The binder covers a mostly helical surface on a bacterial DUF3791 domain-containing protein, where nonpolar side chains lie among charged and polar ones. It is a 92-residue minibinder that meets this surface mainly with its first and third helices. Every structure and binding outcome here is predicted from modeled complexes, not measured.

Target sequence: MTNEMKFFLFLIERYAAAKDRLTGDVLREWDERGVTQRIFNNYETYHQERLENAFEDIDSLLTTGRHAW

Starting binder sequence: MKKKKSEEEQKAAVKLPIAAVALFLLAKRLGIDEKKVEEIIELIANKSLKKLKKLVPLAFKYFAFVDKKGKSNKEEMAEELLESIKEIIKKD

Co-folded model of the target and the binder:
């Protein structure tokens, strides 16, 4: 399993836990909103950031379609 | 080919990582070896979009079971999931 996939799995689990949601429901929402590939492809930025910063950016993508930063 | 099916086919084709992510998350919950998941993904990715379309809803179905049932039937659910995947891979 690639480092990108390992990090993505970690990221979604931590995001779901932070939101008190089921991870399967989070994945379904990301897929329906069309942001999953963008989050996956943003590996180089997100794995270097604090998780809270990554969550903020994901929330921005979901609400505005734009990166928080 | 059905119009509504085209949208879901595109999601599956463009979202191959979605199926992989869903299966890796399920394997962690059910105690399935991640190397087995890698083998399944390679088999499906090389074969057809139709099989990817079946795999994604199957994975989400088992997510719902795992989240509701807790741990009481993990081995049974793992065996059922793997058998369902095997049937998807076998069918044309």

Each mutant is made from, and compared with, the best design so far. All replacements are in the binder.

## R29Y and E38F

What happens with R29Y in helix 1 and E38F in helix 2? The pair is predicted to impair binding severely. Binder R29 forms a salt bridge with target E13 and a hydrogen bond with target T23, while binder E38 hydrogen-bonds to the backbone of target M1. The mutant cannot be placed reliably, perhaps because aromatic rings substitute poorly for these polar links.

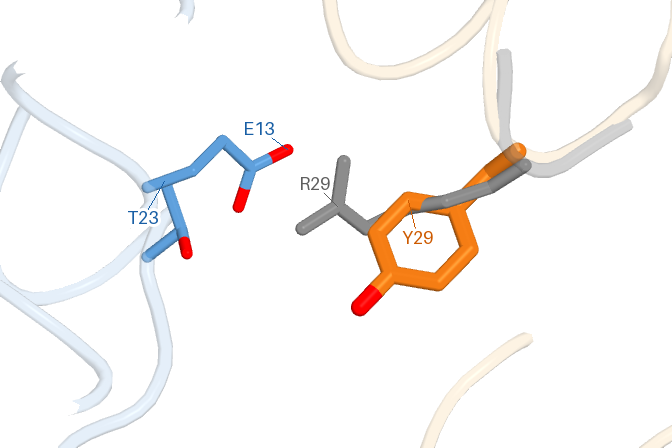
R29Y is overlaid on the earlier pose, with the old side chain gray, the new one orange, and target E13 and T23 blue. Throughout, dashed lines are the polar contacts of just the one model drawn; the discussion ignores those that don't recur across predictions.

## P17L

How does P17L in helix 1 fare? It is predicted to improve binding. Proline only grazes target Q37, whereas leucine rests against target T36, Q37 and F40. The longer nonpolar side chain probably fills this patch better, and may also steady the helix. P17L is carried forward.

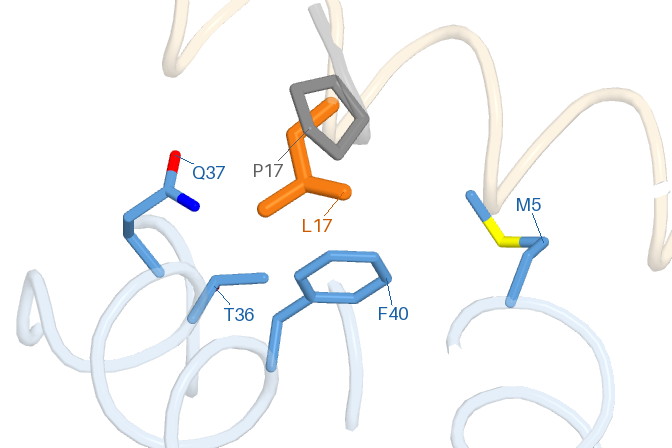
P17L is shown with target M5, T36, Q37 and F40.

## V21I

Does V21I in helix 1 make a difference? Predicted binding is essentially unchanged. Valine sits against target M5, F8, L9 and L27, and isoleucine keeps all but L9. This nonpolar patch seems to tolerate the extra carbon without rewarding it, so valine stays.

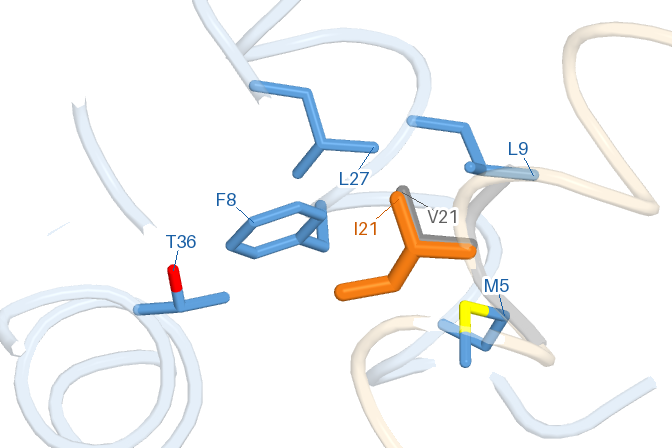
V21I is shown with target M5, F8, L9 and L27.

## L25F

What does L25F do in helix 1? The replacement is predicted to impair binding. Both side chains meet target L9, I12, E13 and T23, so the contacts alone do not explain the loss. A rigid ring may fit the space less well than leucine, which is retained.

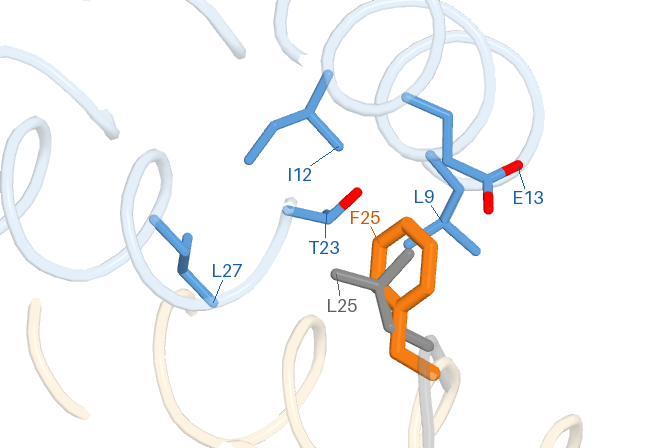
L25F appears beside target L9, I12, E13 and T23.

## F24N and R29H

What follows from F24N and R29H, both in helix 1? Together they are predicted to impair binding. Phenylalanine covers target M1, M5 and L9, but asparagine reaches only L9, and histidine gives up arginine's salt bridge to target E13. Binder K28 takes over that bridge, while binder L25 loses target I12. Reduced nonpolar cover is a plausible cause, though neither replacement is isolated.

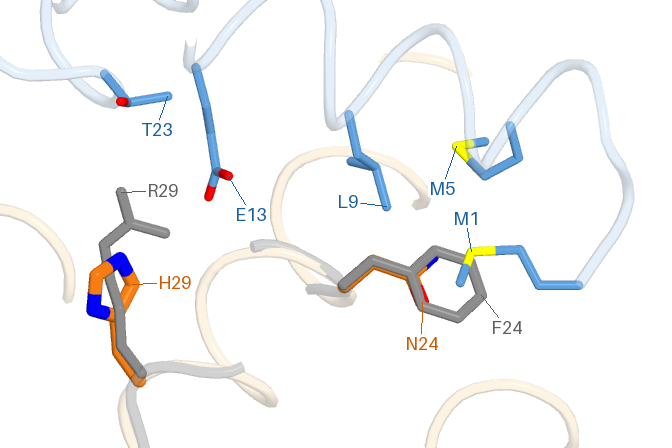
F24N and R29H are drawn with target M1, M5, L9, E13 and T23.

## F60V

How does helix 3 respond to F60V? This change is predicted to impair binding. The ring lies against target L27 and R28, which valine scarcely reaches. Elsewhere, binder L25 loses target I12 and T23, and binder D67 loses target L22. New contacts from binder K28 to target E13 and binder F63 to target T23 apparently cannot make up for the missing bulk.

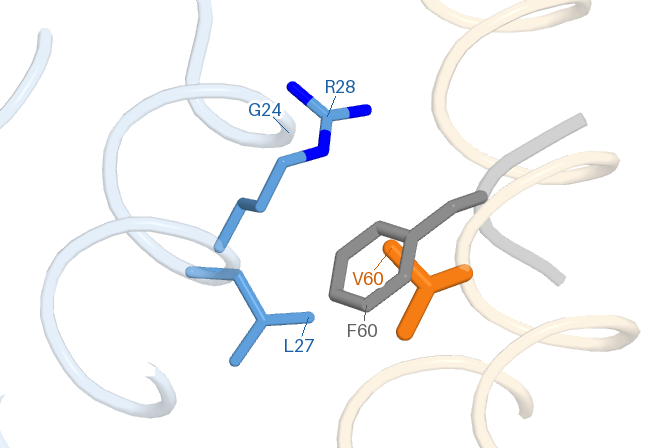
F60V is shown with target G24, L27 and R28.

## I18R

What is the effect of I18R in helix 1? Arginine here is predicted to impair binding. Isoleucine leans on target D31 and T36; arginine adds a salt bridge to D31 but leaves T36. Binder E38 settles against target M1, and binder V21 loses target L9. The charge pair may be worth less than the fit of a compact side chain.

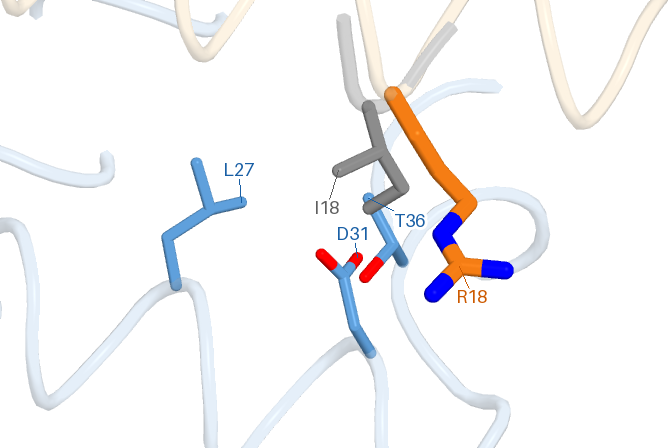
I18R appears beside target L27, D31 and T36.

## L25Y and K28I

What about L25Y with K28I in helix 1? The combination is predicted to impair binding. Tyrosine keeps leucine's contacts with target E13 and T23 but loses the nonpolar L9 and I12. Binder position 28 trades a glancing touch on target E13 for equally faint ones on target M1 and L9.

Binder V21 and F24 also lose target L9, and binder R29 loses its salt bridge. These losses seem to outweigh new helix 3 contacts with target T23, G24 and L27.

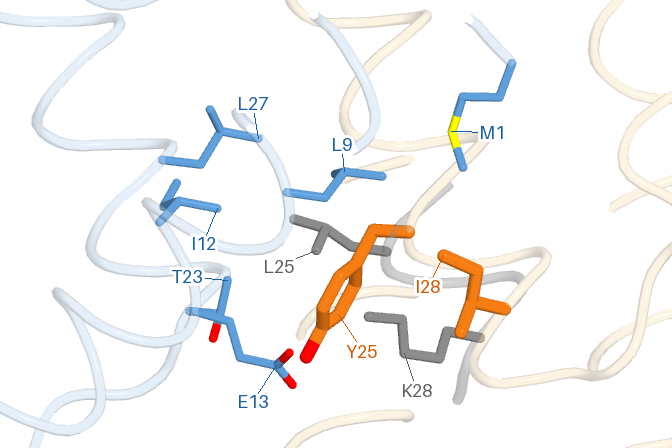
L25Y and K28I are drawn with target M1, L9, I12, E13 and T23.

## I18N and F24M

How do I18N and F24M act together in helix 1? They are predicted to impair binding. Asparagine preserves isoleucine's contacts with target D31 and T36 and adds hydrogen bonds to both. Methionine keeps target M1 and L9 but misses M5. The cost could lie in losing the ring, in stripping water from a polar amide, or in both.

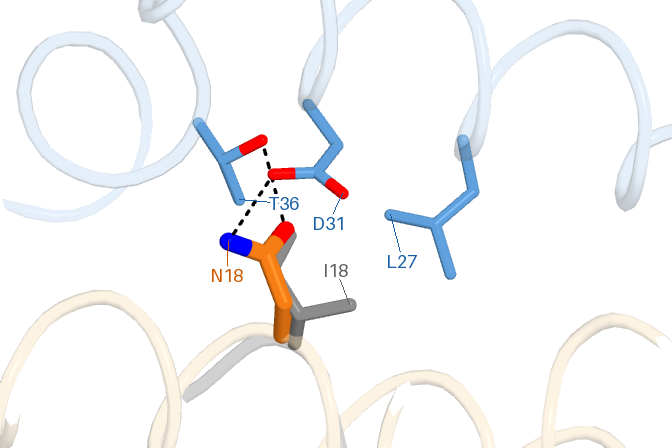
I18N is shown with target L27, D31 and T36.

## I18R and E34W

What if I18R comes with E34W in helix 2? This pairing is predicted to impair binding greatly. Arginine again exchanges target T36 for a salt bridge with target D31. Tryptophan lies against target M1, which glutamate only brushes, and binder E38 also rests on it. Since I18R alone does less harm, tryptophan appears to add a cost that its contacts do not explain.

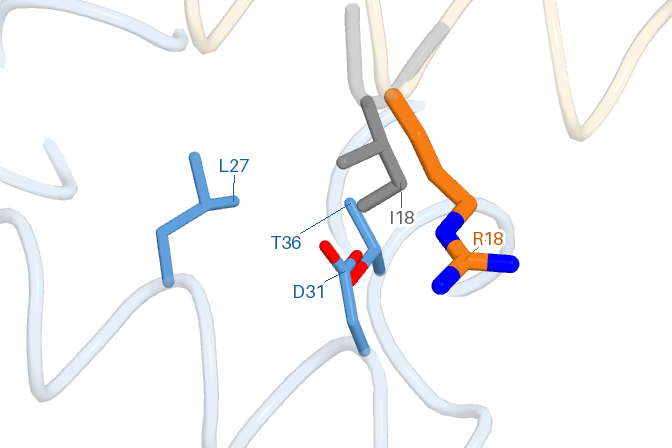
I18R in this mutant is drawn with target L27, D31 and T36.

## I18V and A64D

Where do I18V in helix 1 and A64D in helix 3 lead? The two are predicted to improve binding. Valine holds target D31 and T36, as isoleucine does. Alanine has no lasting contact, but aspartate forms a salt bridge with target R28, despite lying near the like-charged target D25.

Binder K68 now meets target L22 and pairs with target D25, though it also nears the positive target R28. These complementary charges may explain the gain, but valine's share is unknown. Both replacements are carried forward.

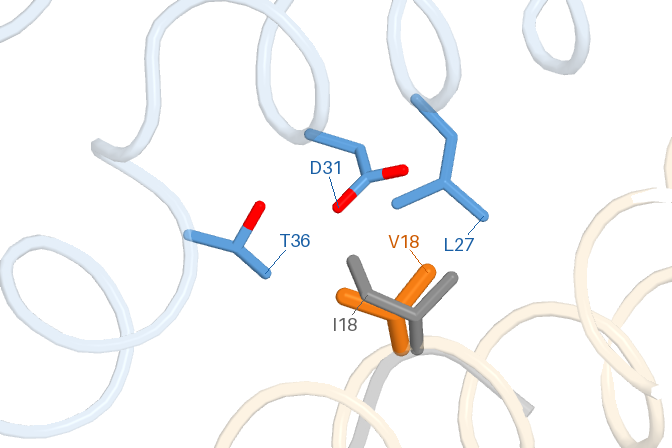
I18V appears beside target L27, D31 and T36.

## F24M and L25K

What comes of the neighboring helix 1 replacements F24M and L25K? They are predicted to impair binding sharply. The original pair spans target M1, M5, L9, I12, E13 and T23, whereas the mutant has no dependable modeled placement. Lysine may bring charge onto too nonpolar a surface, even with target E13 nearby, and removing the ring may compound this.

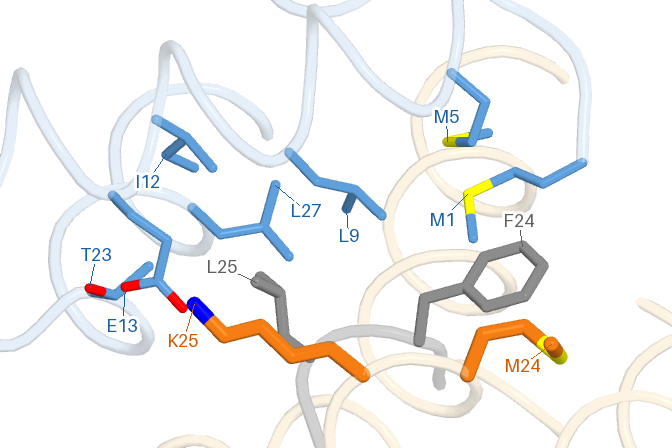
L25K and F24M are overlaid on the earlier pose near target M1, M5, L9, I12, E13 and T23.

## D64N

Does D64N in helix 3 matter? It is predicted to impair binding. Asparagine removes the repulsion from target D25, but reduces the salt bridge with target R28 to a hydrogen bond. Because the side chains are similar in size, the negative charge itself seems valuable, and aspartate stays.

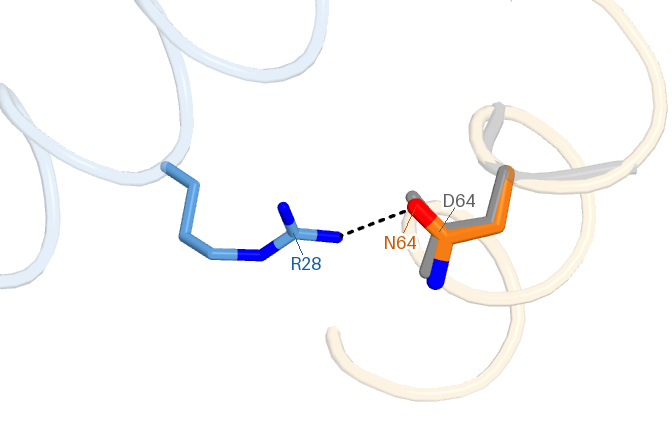
D64N is shown with target R28.

## K15N and V18P

How does helix 1 take K15N and V18P? These changes are predicted to impair binding severely. Asparagine forfeits lysine's salt bridge with target D31, and proline keeps target D31 but loses T36. Binder L25 also slips off target T23. Proline lacks a backbone hydrogen-bond donor and may distort the helix, though either replacement could contribute.

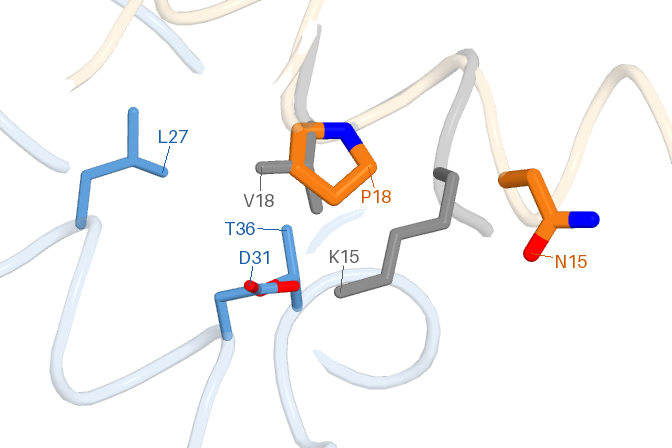
V18P and K15N are drawn with target L27, D31 and T36.

## A27G and A59G

What results from A27G in helix 1 and A59G in helix 3? The glycines are predicted to improve binding. Neither position touches the target consistently, before or after. Binder V18 gains target L27 while binder L25 loses target T23, hinting at a small shift of the helices, but the contacts give no clear explanation. Both replacements join the best design so far.

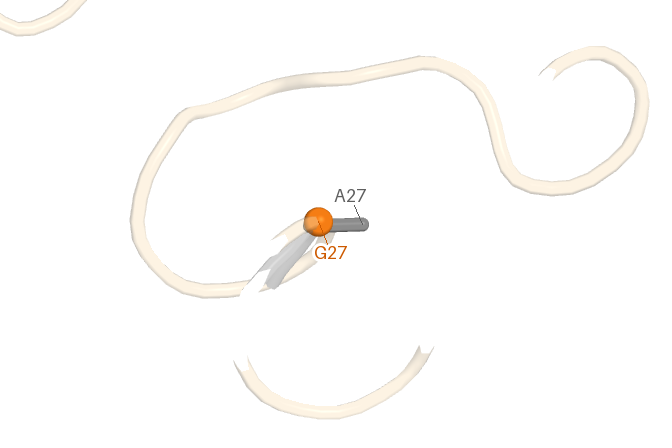
A27G is shown with no target residue near enough to draw.

## A13K and K28I

Do A13K and K28I in helix 1 change anything? They are predicted to leave binding about the same. Binder position 13 only skims target Q37 with either side chain, and position 28 has no stable contact either way. Both seem peripheral here, and neither replacement is kept.

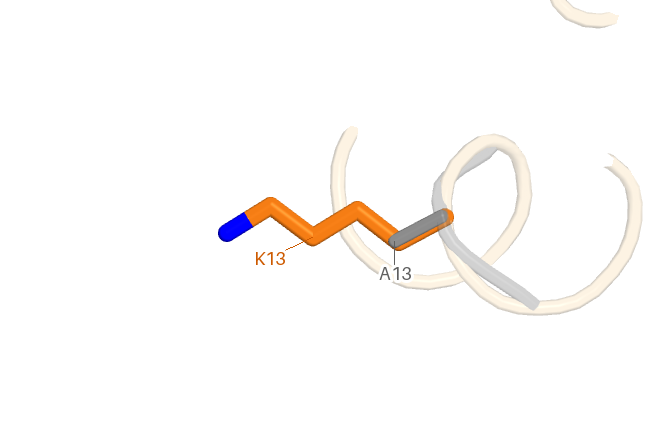
A13K appears with no target residue close enough to draw.

## L17D

What happens with L17D in helix 1? Aspartate is predicted to impair binding greatly. Leucine's contacts with target T36, Q37 and F40 dwindle to a light touch on Q37. Like proline, aspartate seems too short to cover this patch, and its charge probably suits the target's aromatic ring poorly. Leucine stays.

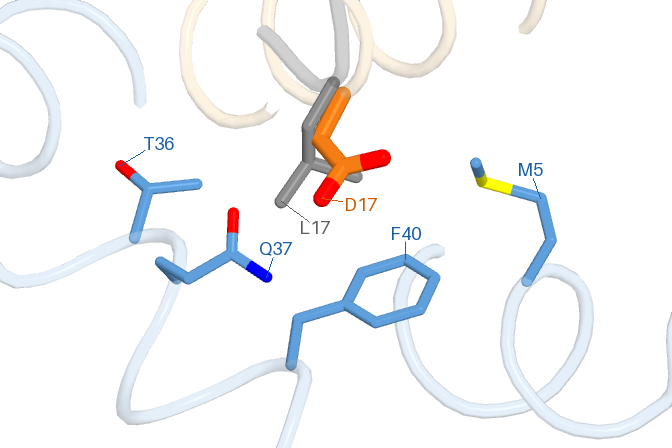
L17D is shown with target M5, T36, Q37 and F40.

## The resulting design

Which design is best overall? It carries P17L, I18V, A27G, A59G and A64D, which together are predicted to improve binding greatly over the start, with a confidently modeled interface.

Final binder sequence: MKKKKSEEEQKAAVKLLVAAVALFLLGKRLGIDEKKVEEIIELIANKSLKKLKKLVPLGFKYFDFVDKKGKSNKEEMAEELLESIKEIIKKD

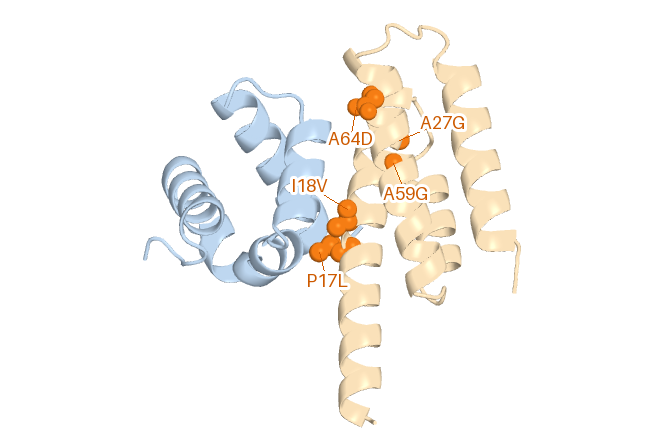
The final complex has the target in pale blue and the binder in pale orange, with side chains that differ from the start as orange spheres.

What does this target want from a binder? The predictions favor a closely fitted nonpolar face on helix 1. That means leucine at 17 against target T36, Q37 and F40, a compact branched residue at 18, and valine or isoleucine at 21 against target M5, F8 and L27. Phenylalanine at 24 and leucine at 25 continue the face around target L9, and on helix 3, phenylalanine at 60 covers target L27 and R28.

Around this core, the models favor opposite charges, pairing binder K15, R29, D64 and K68 with target D31, E13, R28 and D25, respectively. Glycines at 27 and 59 are favored as a pair, for unclear reasons. The predictions argue against aspartate at 17, arginine at 18, phenylalanine at 25, and shrinking 60 or neutralizing 64. Combined replacements also caution against proline at 18, lysine at 25, tryptophan at 34 and giving up the ring at 24.